The surface covered by this nanobody lay on a CoA-binding domain protein from Synergistota, where the N-terminus and first helix met nearby strands and two helices toward the C-terminal end. All structures here were computed, and each reported effect on binding came from a calculation rather than an experiment.

Target: MNMEEIIESYVCRPCKVAVIGASQKQDRPVFGVMEYLKGQNFDLYPVNPSIAGEEVLGFLCYSSLSEVPENVDVVCLFVSPRHQEPILEEIRKLPYKPVVWMQPGAENDEAERKLTEEGYTVVKGACIMMTHQVYCAGD

Starting nanobody: QVQLVESGGGLVQVGGSLRLSCVVSGSIRRNSIYGWYRQAPGKRREMVADIAPAFGTFYAGSVKGRFTISRDNAKKTSYLQMNNVKPEDTGVYYCRLGLFSSYWGQGTQVTVSS

A model of the two together, with the target as the first chain:
Amino acid sequence: MNMEEIIESYVCRPCKVAVIGASQKQDRPVFGVMEYLKGQNFDLYPVNPSIAGEEVLGFLCYSSLSEVPENVDVVCLFVSPRHQEPILEEIRKLPYKPVVWMQPGAENDEAERKLTEEGYTVVKGACIMMTHQVYCAGD
Amino acid sequence: QVQLVESGGGLVQVGGSLRLSCVVSGSIRRNSIYGWYRQAPGKRREMVADIAPAFGTFYAGSVKGRFTISRDNAKKTSYLQMNNVKPEDTGVYYCRLGLFSSYWGQGTQVTVSS
Repeated sequence: MNMEEIIESYVCRPCKVAVIGASQKQDRPVFGVMEYLKGQNFDLYPVNPSIAGEEVLGFLCYSSLSEVPENVDVVCLFVSPRHQEPILEEIRKLPYKPVVWMQPGAENDEAERKLTEEGYTVVKGACIMMTHQVYCAGD
Repeated sequence: QVQLVESGGGLVQVGGSLRLSCVVSGSIRRNSIYGWYRQAPGKRREMVADIAPAFGTFYAGSVKGRFTISRDNAKKTSYLQMNNVKPEDTGVYYCRLGLFSSYWGQGTQVTVSS
């Protein structure tokens, strides 16, 4: 899979996105990204144990990725590398392989290398909102 | 008319390094994707690396950690830095300008010898 295929299949087409490290706080970058993606008809699955059972932008927040009741197309990481090991293990336990998307500030070079060797598509350091704005606007 | 010209190919020893360049002439849309692809004899052309302004970089798993793509916007040039090369890196390397349109270079041969 190349960059063009990733953009066309997972960004320019609304899909199901698990948002790891979702927040209700409007000043957090993750909130603005979620608000943008909601406006673009993405199906969002917020994941944050601290606010599990509450809503973020009208979406039920889950305690963990394993609690999400659907297969997701993208697992979007907003949590820093030092907090990623539990979610990386959950991803590996899924019966399917979502795209693993590491937002700016969530870049994890070692995890990217290992997941790539295991057959995952990993995006590192790109902002999914900005990618949509640059490549999908005016479609 | 857009043209892509690769340079820097040649013979390199296993474990060695080589730097490929791709100079683009003509008008380029902002945010176009620069890519490097390769084709070994008897195999399909495969992606090696992509770079774009808003997206950053993306690498094939077989080259991750060994190869680095970069670009110089002022020179309209992309680079592929190949480090710790292996025999399986042998092939013809093509640069590509993609997404909004698809342009290819003519290719440059890289041969990895023991």

Numbering runs sequentially along each chain, without an antibody scheme. Every swap was in the binder, and the working design was the best one up to that point.

One change was made to the starting binder, F55Y, and the predicted outcome was a steep decline. In CDR2, F55 had nestled among the target's M3, I6, I7, W101, V123, A126 and T131. The mutant could not be placed reliably, perhaps because this largely hydrophobic pocket had no room or partner for a hydroxyl.

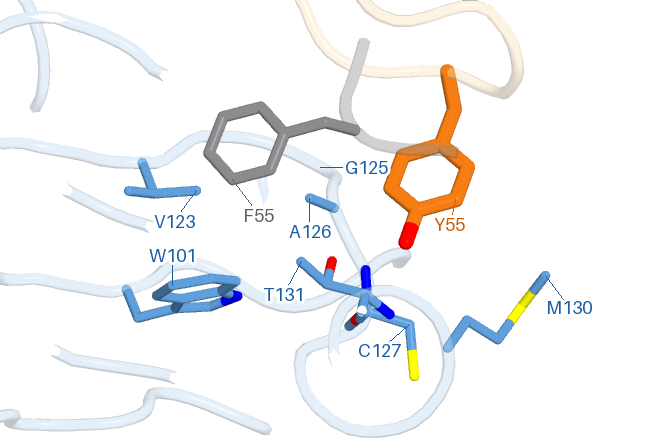
F55Y laid onto the earlier pose near target W101, V123 and T131, with the old side chain gray, the new orange and target residues blue. The close-ups each come from a single predicted structure, whose polar contacts are dashed; the description keeps to bonds found in a majority of the models.

With I51S, the working design was expected to remain the better binder. This CDR2 isoleucine had only grazed target M3, and the mutant had no trustworthy pose. The contacts explained little, though I51 may have supported the loop from within.

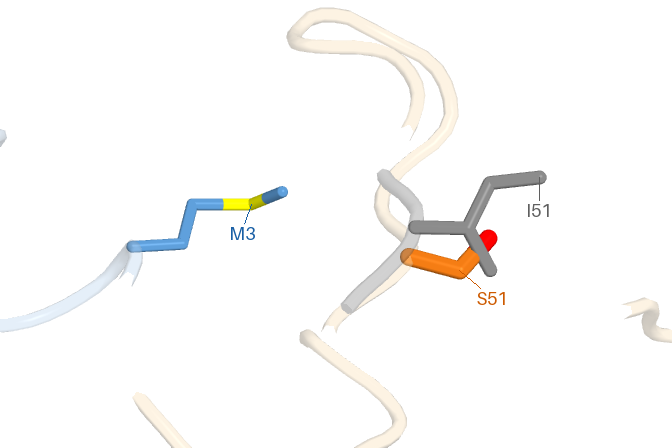
I51S beside target M3.

D50S seemed, in the model, to hurt binding badly. In CDR2, D50 had rested against target M3 and hydrogen-bonded to its backbone. Serine left the pose uncertain, plausibly because it was too short to replace a carboxylate that can accept hydrogen bonds from exposed amides at a helix's start.

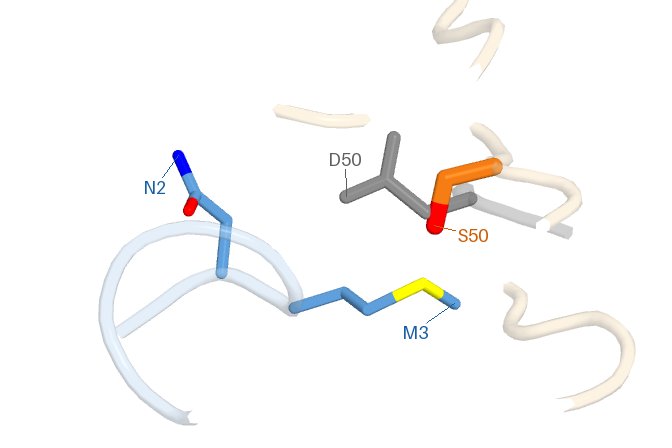
D50S beside target N2 and M3.

The predicted effect of F100N was strongly favorable, and this mutant became the working design. In CDR3, F100 had leaned on target Y135, whereas N100 hydrogen-bonded through its backbone to target E4. Binder P53 also gained a backbone hydrogen bond to Y135, while binder N31 lost touch with target V134. Removing the ring may have let the loops settle differently.

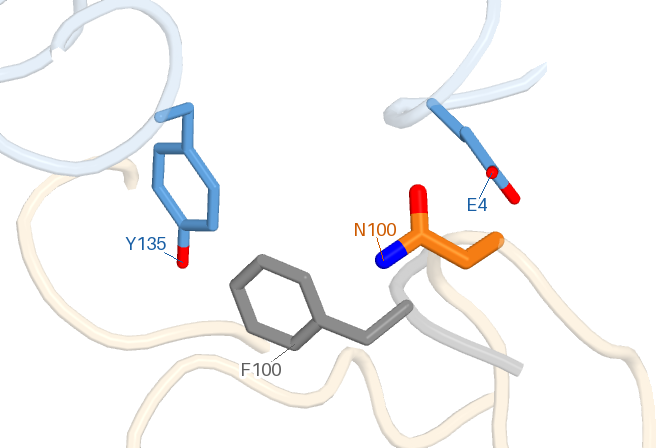
F100N with target E4 and Y135.

Upon N31L and Y34W together, the complex was predicted to form more readily, and both were kept. In CDR1, N31 had touched target Y135 and made a backbone hydrogen bond to it. Leucine gave up that bond but lay against both V134 and Y135, a reasonable match for nonpolar side chains. Neither residue at binder position 34 contacted the target consistently, and the credit could not be divided.

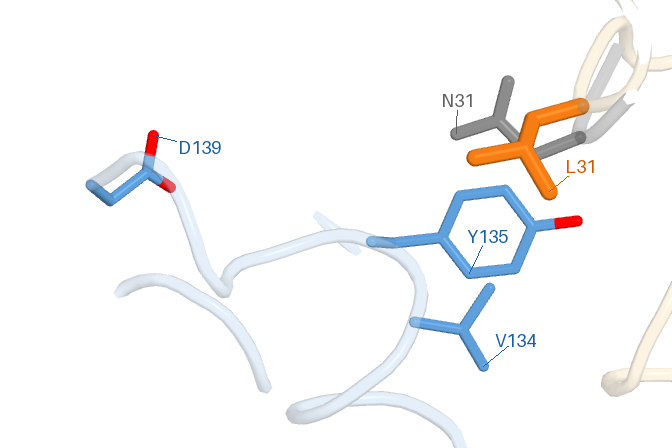
N31L near target V134, Y135 and D139.

When L99R was applied, modelled binding persisted about unchanged, so leucine stayed. In CDR3, L99 had touched target E4 and Y135, with a backbone hydrogen bond to E4. Arginine still touched Y135, hydrogen-bonded to its backbone and formed a salt bridge with target E8, but both binder residues 99 and 100 lost their bonds to E4. Gains and losses apparently cancelled.

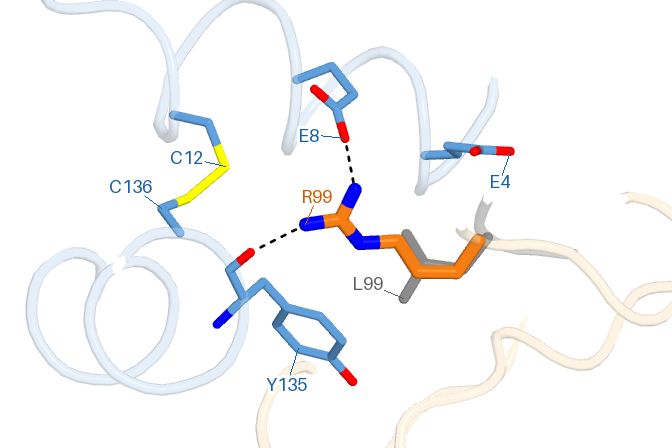
L99R among target E4, E8 and Y135.

Two changes were then made together, D50M and F55Y, and the computed outcome was a large decline. No dependable pose emerged. Methionine could not reproduce aspartate's hydrogen bond to the backbone of target M3, and tyrosine had already fared badly alone in the pocket, so either could have been responsible.

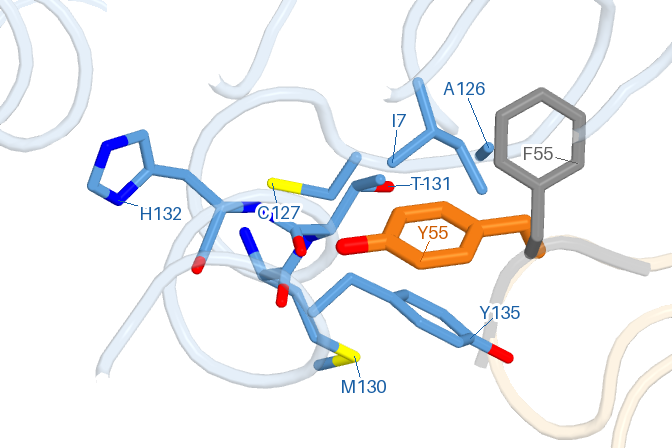
F55Y laid onto the earlier pose, near target I7, A126, T131 and Y135.

With F58Y, the working design was roughly matched in predicted binding and stayed in place. In CDR2, F58 had covered target N2, M3, I6 and T121. Tyrosine kept only N2 and I6, and binder F55 lost contact with I6. A hydroxyl seemed tolerable here, though it found no hydrogen-bond partner on the target.

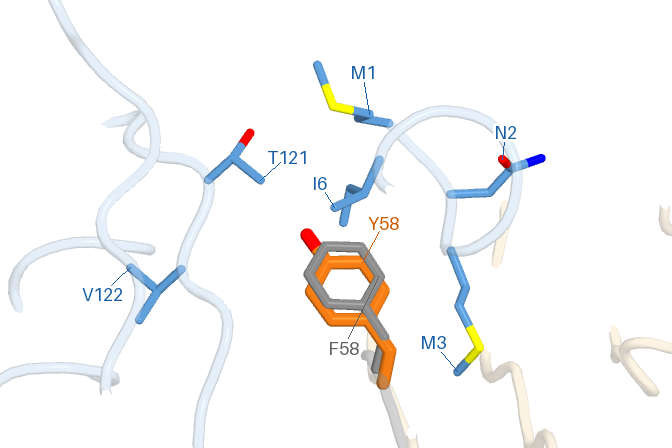
F58Y near target N2, M3, I6 and T121.

The pair I33P and A54G seemed to hurt computed binding severely. In CDR1, I33 had lain against target M3 and E4, while CDR2's A54 had touched target V134. The mutant had no reliable pose. Proline restricts a backbone and glycine loosens one, so either may have disturbed its loop as well as removing nonpolar surface.

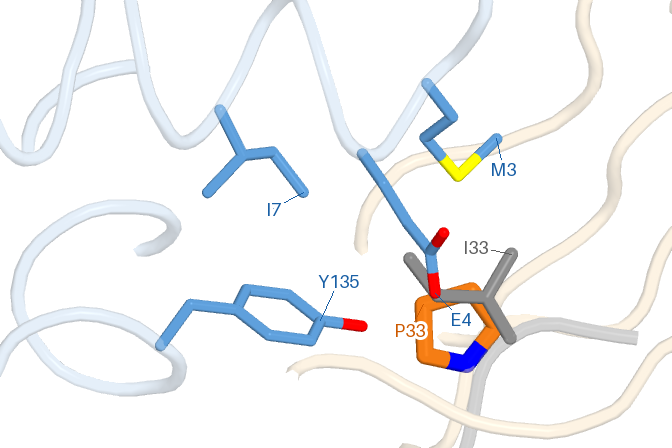
I33P near target M3, E4, I7 and Y135.

The modelled effect of A52V with F55I was strongly detrimental. In CDR2, A52 had touched target M3, and valine added Y135. Isoleucine left most of phenylalanine's pocket for target M130, T131, V134 and Y135. The whole pose shifted, separating binder I33 and D50 from M3 and binder F58 from target N2. Side chains that branch next to the backbone may have fitted poorly, though neither swap was tested alone.

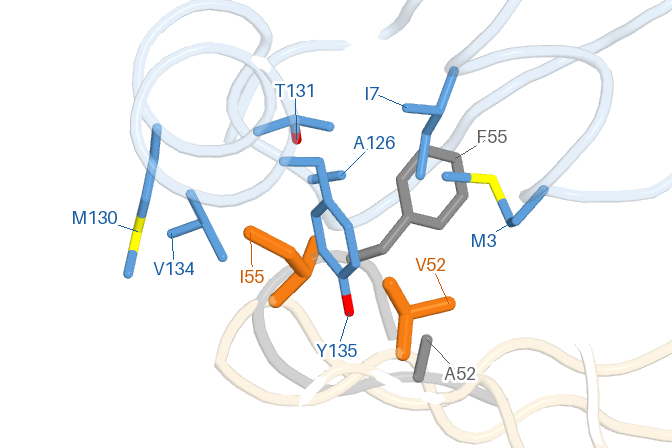
F55I and A52V near target M3, M130, T131, V134 and Y135.

Upon F58L, the complex was expected to form more readily, and the swap was carried forward. Leucine kept target N2, M3 and I6 while releasing T121. Binder framework residue K64 lost its hydrogen bond to target T116 and approached the like-charged target K124. These changes did not explain the gain, although a smaller side chain may have sat more comfortably.

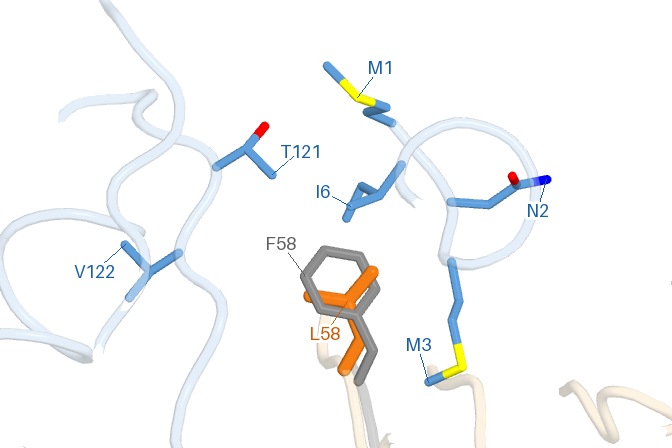
F58L near target N2, M3, I6 and T121.

When A52Q was applied, predicted binding weakened sharply. Alanine had only brushed target M3 and Y135, and glutamine yielded no credible pose. Together with the earlier valine mutant, this suggested a space too tight for a larger residue.

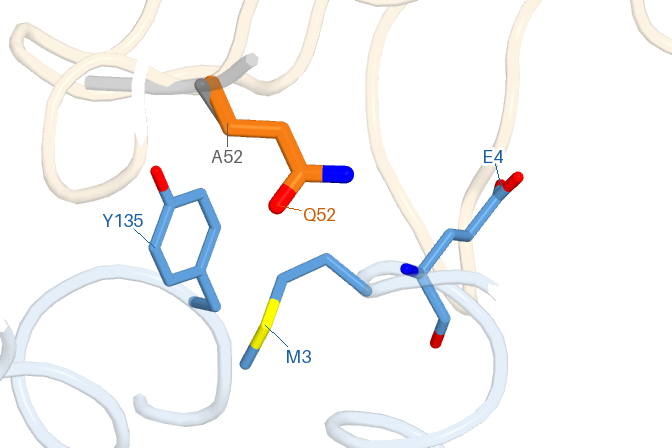
A52Q near target M3, E4 and Y135.

Two reversions were made, L31N and L58F, and the predicted outcome was a decline. N31 regained its backbone hydrogen bond to target Y135 but lost V134, and F58 recovered target T121. Binder K64 again bonded to target T116 and moved away from K124, while binder L99 no longer rested against target E4. Restoring hydrogen bonds was not enough. The result agreed with leucine's advantage at 58 but did not isolate position 31.

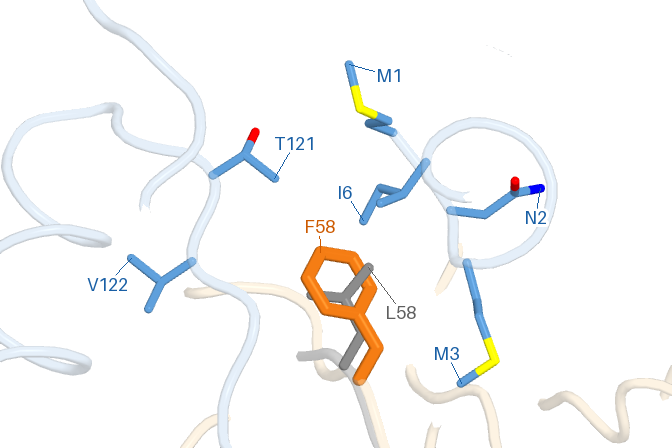
L58F near target N2, M3, I6 and T121.

With L58W, the working design was expected to remain by far the better binder. Tryptophan kept leucine's partners, added target T121, V122 and V123, and hydrogen-bonded to the backbone of target M1, while binder F55 lost I6. Despite its extra contacts, the large ring probably crowded the site.

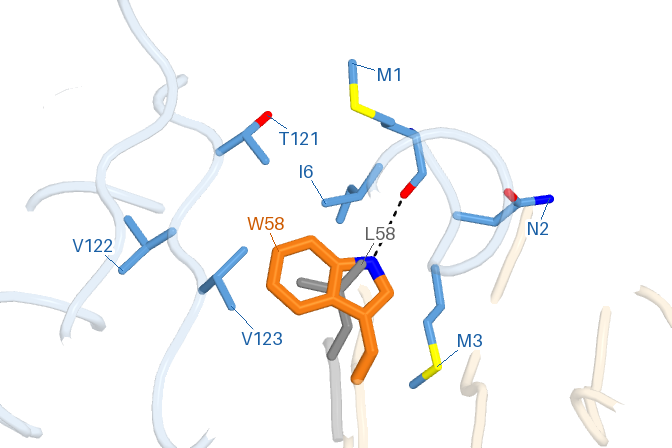
L58W near target M1, I6, T121, V122 and V123.

A54V with F55M seemed to help predicted binding, and both were kept. Valine extended alanine's contact with target V134 to M130 and T131. Methionine held target M3, I7, W101, V123 and T131, giving up I6 and A126. Its flexible, nonpolar chain may have suited the pocket while valine covered the rim, but their contributions could not be separated.

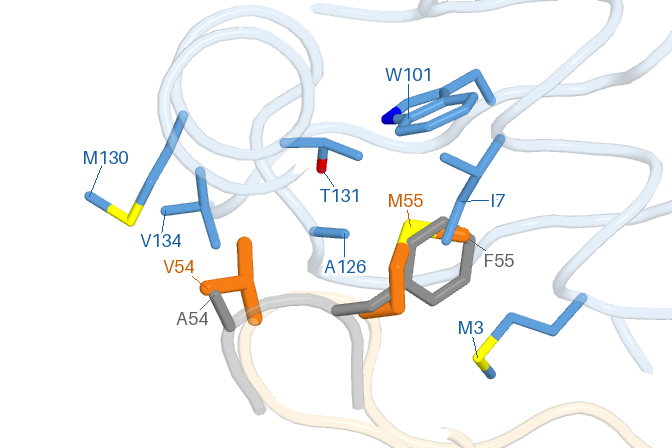
F55M and A54V among target M3, I7, W101, M130, T131 and V134.

That mutant was the best overall, carrying N31L, Y34W, A54V, F55M, F58L and F100N. It had a confidently modelled interface and was predicted to bind far better than the starting nanobody.

Final nanobody: QVQLVESGGGLVQVGGSLRLSCVVSGSIRRLSIWGWYRQAPGKRREMVADIAPVMGTLYAGSVKGRFTISRDNAKKTSYLQMNNVKPEDTGVYYCRLGLNSSYWGQGTQVTVSS

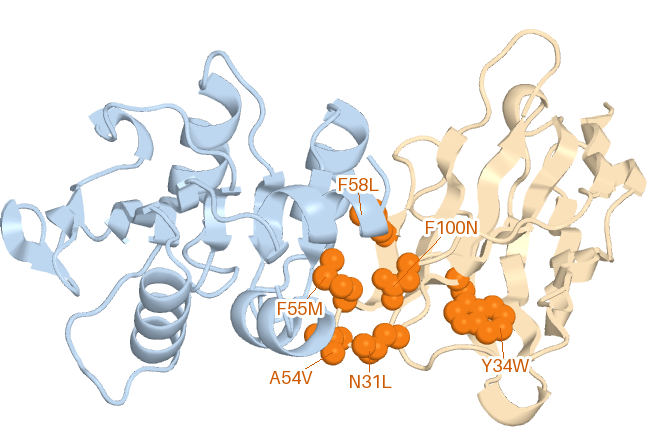
The final complex, with the target pale blue, the binder pale orange and side chains that differ from the start as orange spheres.

For this target, the predictions favored a nonpolar CDR2 core: methionine or phenylalanine at binder position 55 in the pocket lined by target M3, I7, W101 and V123, and leucine at 58 against target N2, M3 and I6. The best design also covered target V134 with leucine at 31 and valine at 54, each introduced alongside another swap.

Around that core, they favored keeping binder D50 bonded to the backbone of target M3, retaining I33, I51 and a small residue at 52, and choosing asparagine over phenylalanine at 100. Binder Y37's hydrogen bond to target N2 and the salt bridges from binder R96 and K64 to target E4 and E112 appeared in both the starting and final designs, but were never tested by a swap. The predictions argued against tyrosine at 55, tryptophan at 58, bulk at 52, replacing D50, and pairing proline at 33 with glycine at 54.